Client: The target is an S26 family signal peptidase from Mucilaginibacter, possibly just one domain: MNKDIWLGLLHVKTINGNNDLGHAIGAVVNVAYRALDREDFLIVAKESFESFDFDVLGFEEIERGDLSVINADNAEKRNLLKRIAEGDEFAWGTFHTYSTE

The starting binder is a nanobody: QVKLEESGGGLVQAGGSLRLSCAASGRTSSIQVMGWFRQTPGKERELVAAIMLDFGATHYADSVKGRFTISRDNAKSTVYLQMNSLKPEDTAVYYCAAGNFLSSWLYWGPGTQVTVSS

This is the structural model for those sequences.
């Protein structure tokens, strides 16, 4: 079975104060997962965040991760790739939150 | 390596409350989710509650929703399970677990017995 590391930027909204960030109503967050293909990545990422009572509104910047190609100007994506390559199955970066529409 | 150690289990009457604690030590910076599982003899472990350590978002099994609350204190690398309105059906060994994904639980504690008497 041949799995690649996939990355994407998830847009989520919070439900019922399910977080400690006070007034945050939503966030964007980079996610990495060693997946069978793009569709497996999307399904797993969506279901994972929904299980924590997020609404998953969309995905952006979906790409296959390759340390030799990922630009150095995106340190977070490079860090996530390294974490998965070193043994993590799933990882996410910093939540970039917002508190108004 | 991450080590997990539970405390707070015991015997309580139905309708009562208990608070479980799970302290994490070692390389805790690599874990993003902690949670609680429970197991009765002859059954598979079931997830009870989970929390994202960095964001604080939570997940609960339907059977405990509204009665149990998971929380964390990142300064102490500890998660808590507040169990209220306990029922005899909640009797089980409770295990603390840590990982990065709900289906990817890498580290487990030795477990603590919770017994709810009628």

Where do they meet?

Consultant: On a target patch rich in aromatics: F49, F52, F54, F90, W92 and F95. Polar target residues, including N18, D20, S51, R83, D88 and E89, surround it. All three binder CDRs reach the site, as does framework R72, which forms a salt bridge with target D20. Numbering runs sequentially along each chain, without an antibody scheme. Every structure and outcome here comes from a model's prediction rather than an experiment.

Client: Each round makes a swap in the parent sequence, the best design so far. Is binding impaired by F101Y, in CDR3?

Consultant: Yes, severely, in the prediction, so the parent stays. Binder F101 lies against target V44, S48 and F90, while the tyrosine variant has no reliable placement. The added hydroxyl may be hard to accommodate in this largely nonpolar spot.

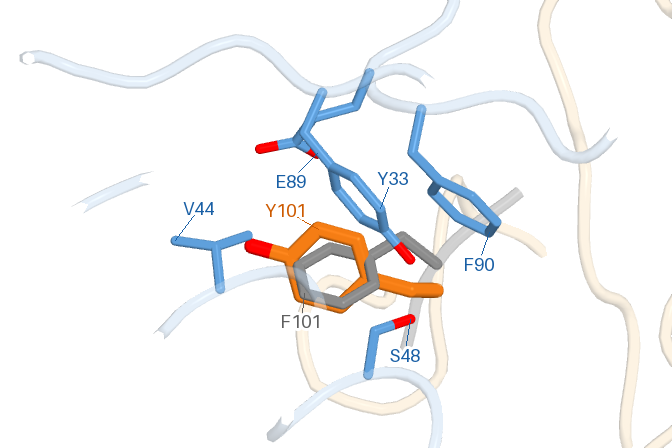
F101Y near target V44, S48 and F90, with the old side chain gray, the new one orange and target residues blue. Here and below, any dashes link polar atoms that lie close in one sampled model; the text follows the consensus of the predictions, so the two can differ.

Client: Does the F101L variant bind the target more tightly than the parent?

Consultant: Yes, it is predicted to, and it becomes the parent sequence. Leucine keeps target S48 and F90 and gives up V44. Since it improves while touching less, a nonpolar side chain may simply fit here more easily without a rigid ring.

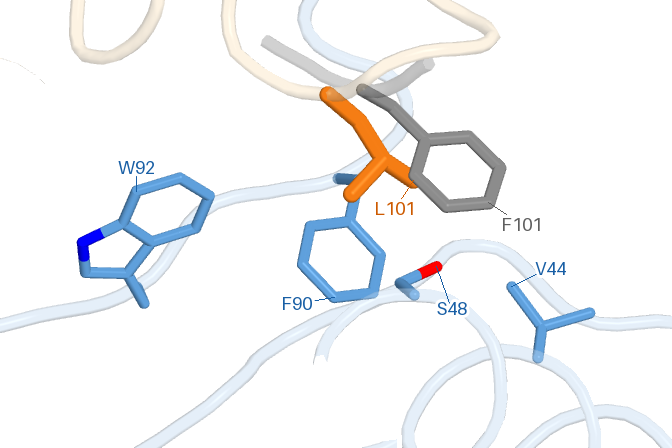
F101L among target V44, S48, F90 and W92.

Client: Will the target be bound less tightly after S104G, also in CDR3?

Consultant: Yes, much less tightly by prediction, so serine stays. It only grazes target E89, and the glycine variant cannot be placed with confidence. So faint a contact doesn't explain the loss; glycine might make the loop too flexible.

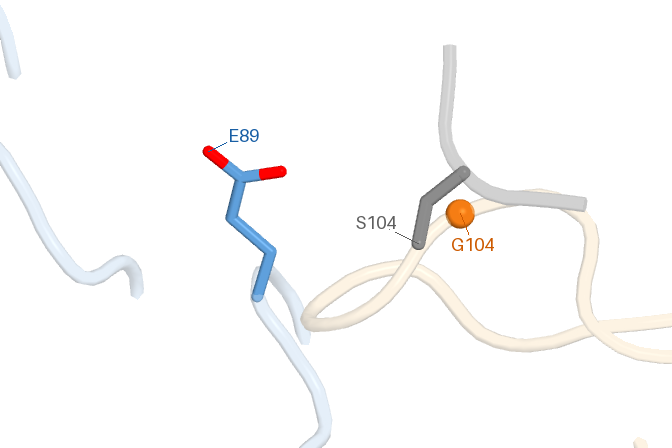
S104G laid onto the earlier design's pose, beside target E89.

Client: Does M52L, in CDR2, impair binding?

Consultant: Yes, the computed loss is large, and the swap is dropped. Binder M52 nestles among target F49, F52, F54 and W92; with leucine, no dependable complex emerges. Methionine's unbranched chain probably threads between those rings in a way branched leucine cannot.

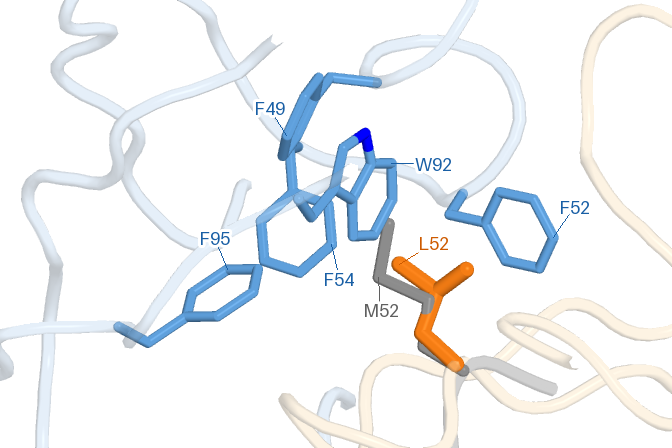
M52L among target F49, F52, F54, W92 and F95.

Client: With S30K, in CDR1, is binding tighter than the parent's?

Consultant: No, predicted binding is far weaker, and we keep serine. It sits at the edge of the site, brushing target R83, and the lysine variant's position is uncertain. A positive charge near that arginine could be unfavorable.

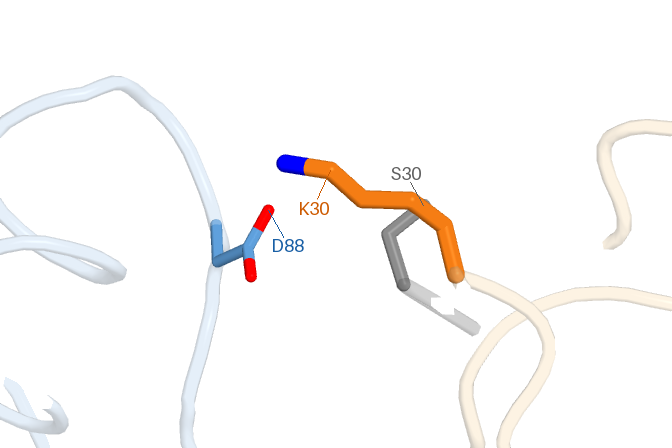
S30K near target D88.

Client: Is the target held less tightly after S104L?

Consultant: Yes, far less tightly in the model, so the parent stands. Leucine leaves target E89 and skims S51 and F52 instead. Binder Q32 loses its hydrogen bonds to target R83 and the W92 backbone, moving to F90, and binder V33 comes off W92. Binder H59 gains a bond to target D53, but the overall rearrangement appears costly.

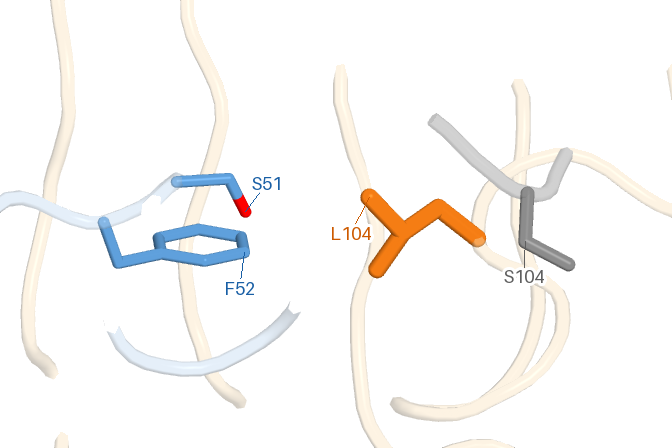
S104L near target S51 and F52, with the old binder laid onto the new pose.

Client: Is binding impaired by L101M?

Consultant: Not at all; it's predicted to be enhanced, and M101 is carried forward. Methionine retains target S48 and F90 and also reaches F49, F52 and W92. Its flexible, sulfur-containing chain suits aromatic surroundings and seems to fill this hollow better than leucine or either ring.

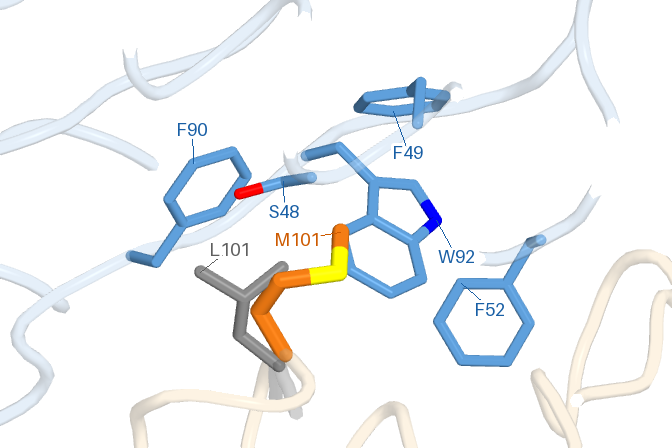
L101M among target S48, F49, F52, F90 and W92.

Client: Does the G56W variant, in CDR2, bind more tightly than the parent?

Consultant: No, modelled binding is weaker, so glycine remains. It lies lightly against target N18, N19 and D20, whereas tryptophan only grazes N19. Binder F55 loses its contact with N19 and its backbone hydrogen bond to D20, and binder D54 leaves target F95. The bulky ring seems to unsettle its neighbors.

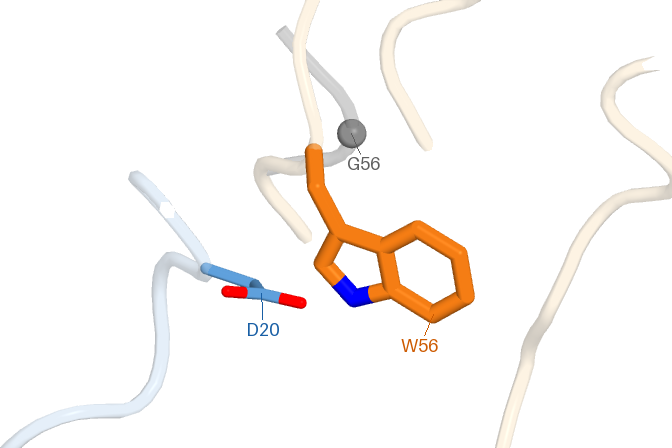
G56W beside target D20.

Client: Will the target be bound less tightly after S104Y?

Consultant: No, about equally tightly by prediction, and the parent is unchanged. Serine just brushes target E89 and F90. Tyrosine rests against both and against target Y33, to which it also hydrogen-bonds, yet brings no clear gain. Serine and tyrosine share a hydroxyl that glycine and leucine lack, which may matter, though the parent has changed since those rounds.

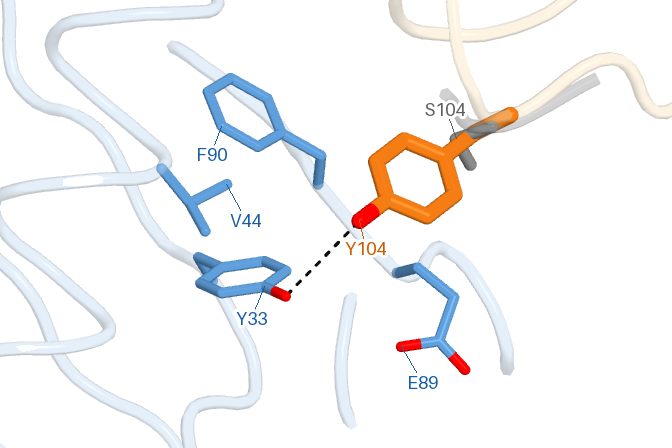
S104Y among target Y33, V44, E89 and F90.

Client: Does N100Y, in CDR3, impair binding?

Consultant: Yes, heavily in the model, so asparagine is kept. It hydrogen-bonds to target D88 and the backbone of F90. Tyrosine keeps a bond to D88 and lies against D88, E89 and F90, but loses the backbone bond. A compact amide probably suits this polar rim better.

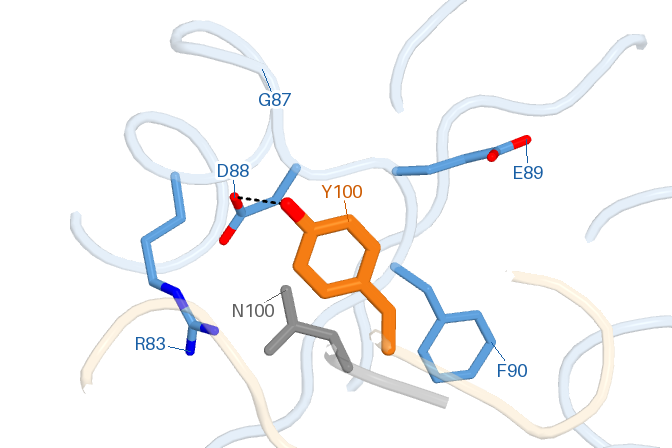
N100Y near target R83, D88, E89 and F90.

Client: Does the A57R variant, in CDR2, bind more tightly than the parent?

Consultant: No, it is expected to bind far more weakly and is set aside. Alanine tucks against target F52 and F54. Arginine keeps those, adds D53 and hydrogen-bonds to the F52 and D53 backbone, while binder S104 settles against target E89. However, binder F55 loses target N19 and its backbone bond to D20, and binder D54 loses target F95. The long side chain likely displaces CDR2.

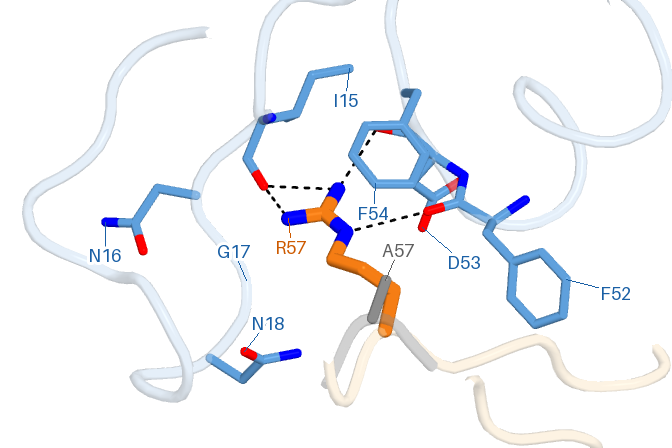
A57R near target N18, F52, D53 and F54.

Client: Will the target be bound less tightly after N100W?

Consultant: Yes, the predicted drop is large, and N100 stays. Tryptophan bonds to target D88 and leans on D88 and E89, and binder S104 gains a hydrogen bond to E89. As with tyrosine, the bond to the target's F90 backbone disappears, again suggesting that a large ring fits poorly here.

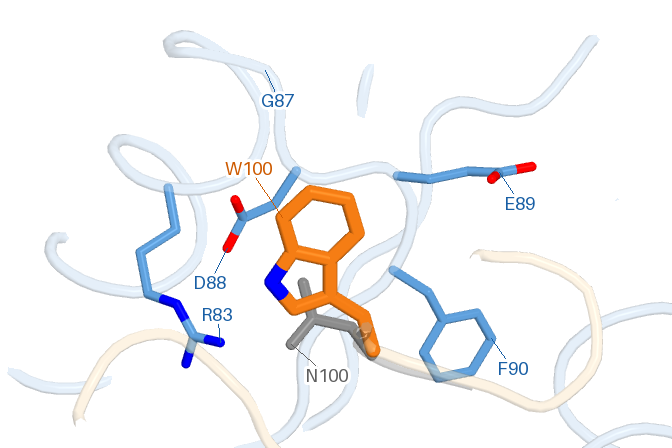
N100W near target R83, D88, E89 and F90.

Client: Is binding impaired by F55Y, in CDR2?

Consultant: Yes, sharply, according to the prediction, so it isn't adopted. Binder F55 contacts target T14, N19, L21, F54 and F95, and its backbone bonds to that of D20. The tyrosine variant finds no convincing pose. There may be no room for a hydroxyl on the ring's tip.

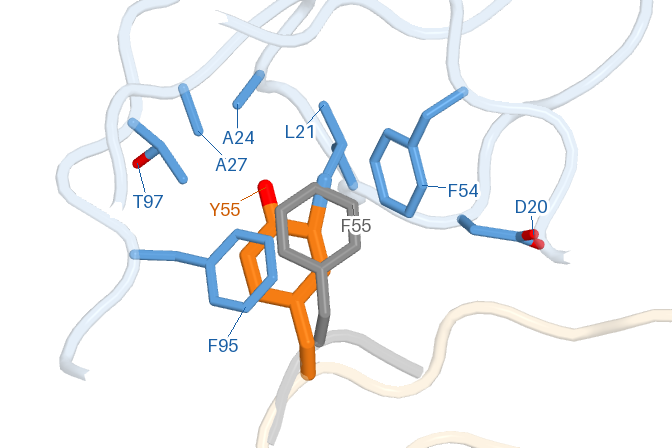
F55Y near target D20, L21, F54 and F95.

Client: With Q32F, in CDR1, does the binder hold on more tightly than the parent?

Consultant: No, computed binding is far weaker, and glutamine remains. It hydrogen-bonds to target R83 and the W92 backbone while resting on W92. The variant has no trustworthy placement, plausibly because phenylalanine's side chain can make neither bond.

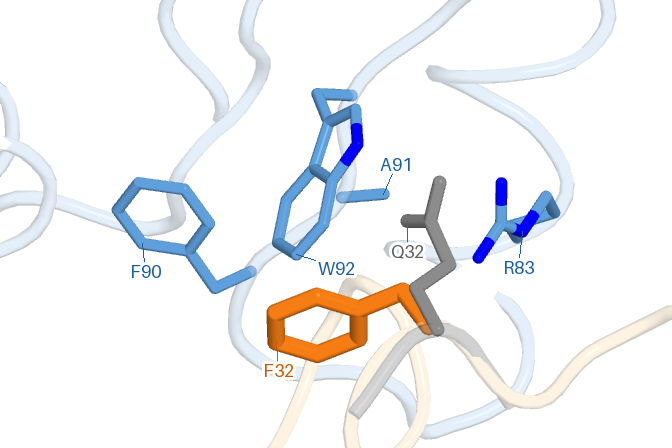
Q32F laid onto the earlier design's pose, near target R83, F90 and W92.

Client: Is the target bound less tightly after H59S, in CDR2?

Consultant: Yes, much less tightly in the prediction, so we keep histidine. It bonds to the backbone of target S51 and lies against F52. With serine the binding arrangement is unresolved; it is probably too short to do both jobs.

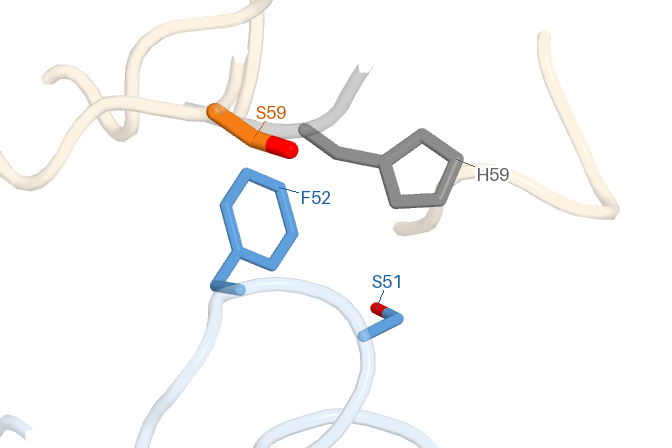
H59S beside target S51 and F52.

Client: Does S30V impair binding?

Consultant: Yes, it's predicted to, and the parent stands. Serine brushes target R83 and D88, valine only R83, and binder F55 picks up target T97. These small changes don't explain the loss. Taken with lysine, it suggests that this edge prefers a small polar residue.

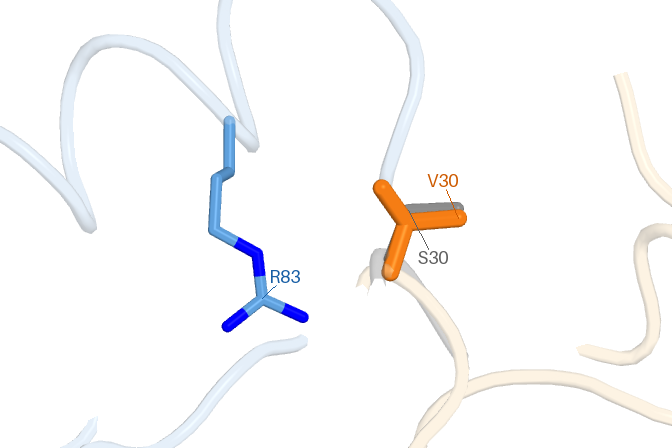
S30V beside target R83.

Client: Does the F55V variant bind more tightly than the parent?

Consultant: Yes, tighter binding is predicted, and it becomes the parent sequence. Valine keeps the backbone bond to target D20 and the contact with F95, while giving up T14, N19, L21 and F54. Together with the tyrosine result, this suggests a cramped spot where a smaller nonpolar residue sits more comfortably.

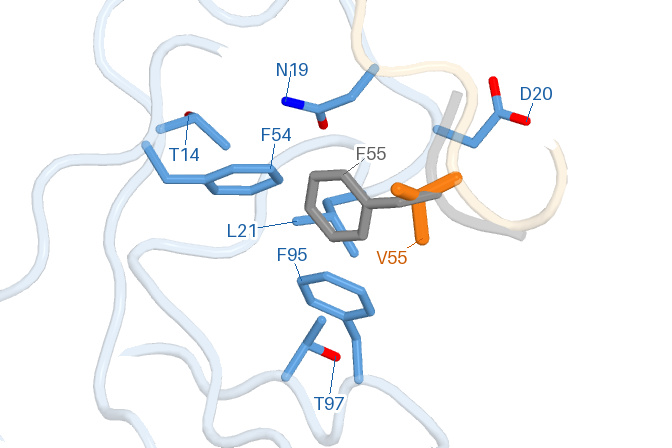
F55V near target N19, D20, L21, F54 and F95.

Client: On this parent, will the target be bound less tightly after G56W?

Consultant: No, about equally tightly in the model, so glycine stays. Where glycine skimmed target N18, N19 and D20, tryptophan rests on D20 and takes over the backbone bond from binder V55. Binder T58 now bonds to target N18 backbone to backbone, binder A57 gains target N19, and binder M52 trades target F95 for F49. Only F55V separates this round from the earlier G56W, so valine apparently lets the loop accommodate tryptophan.

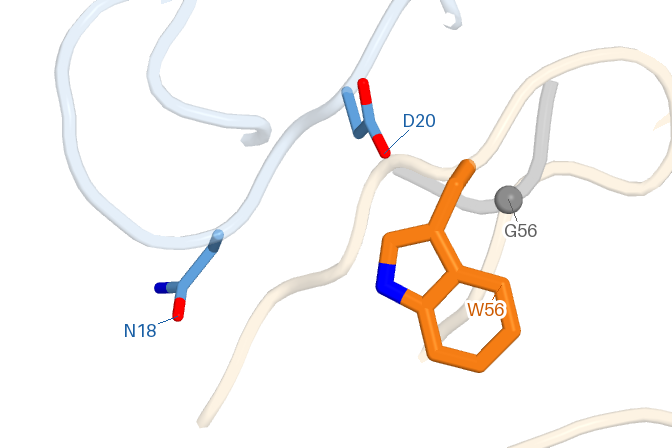
G56W beside target N18 and D20.

Client: Is binding impaired by Q32E?

Consultant: Yes, greatly, by prediction, and Q32 is retained. Glutamine lies against target R83 and W92, bonding to the arginine and the tryptophan's backbone; the glutamate variant has no credible pose. Although its charge might suit R83, glutamate cannot donate a hydrogen bond to a backbone carbonyl. That could account for both this result and phenylalanine's.

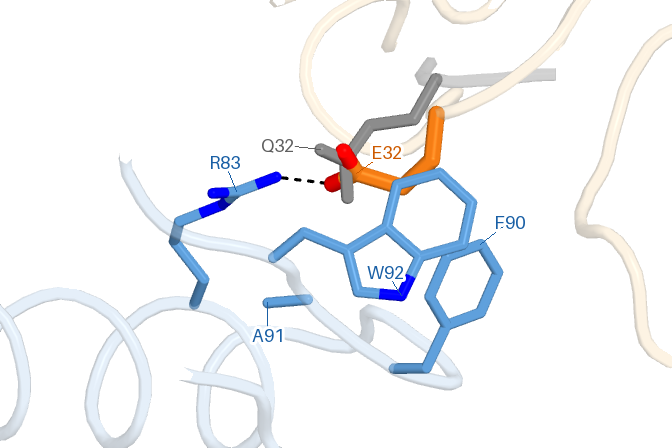
Q32E near target R83, F90, A91 and W92.

Client: Which design is best overall?

Consultant: The one carrying F55V and F101M, the latter reached through leucine. It is predicted to bind far better than the starting design, with a confidently modelled interface.

Its sequence is: QVKLEESGGGLVQAGGSLRLSCAASGRTSSIQVMGWFRQTPGKERELVAAIMLDVGATHYADSVKGRFTISRDNAKSTVYLQMNSLKPEDTAVYYCAAGNMLSSWLYWGPGTQVTVSS

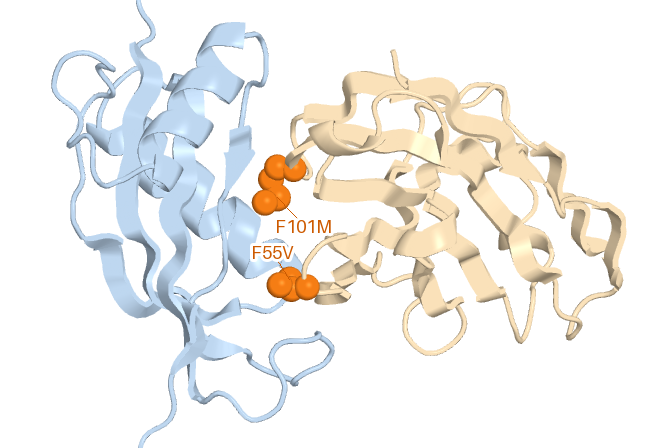
The whole final complex, with the target pale blue, the binder pale orange and side chains that differ from the start as orange spheres.

Client: So what does this target want from a binder?

Consultant: The predictions favor flexible, nonpolar side chains against its aromatic center. Binder M101 reaches target F49, F52, F90 and W92, and binder M52 meets target F52, F54, W92 and F95. Leucine does less well at either position. Binder V33, A50, A57 and L102 also cover target F52, and a compact valine at binder position 55 rests on F95 while its backbone bonds to D20.

Around that center, they favor well-placed polar groups: binder Q32 for target R83 and the W92 backbone, N100 for R83 and D88, and H59 for the S51 backbone. Binder D54 bonds to target W92, T58 to N18 and R72 to D20, though those positions are untested. Serine is favored at binder position 30 and suffices at 104.

The predictions argue against tyrosine at binder positions 55 and 101, large rings at 100, arginine at 57, glycine or leucine at 104, and tryptophan at 56 alongside F55. They also disfavor losing the amide at 32 or the histidine at 59. Extra contacts alone often bring no predicted gain here, so favor side chains that fit without disturbing the hydrogen bonds around them.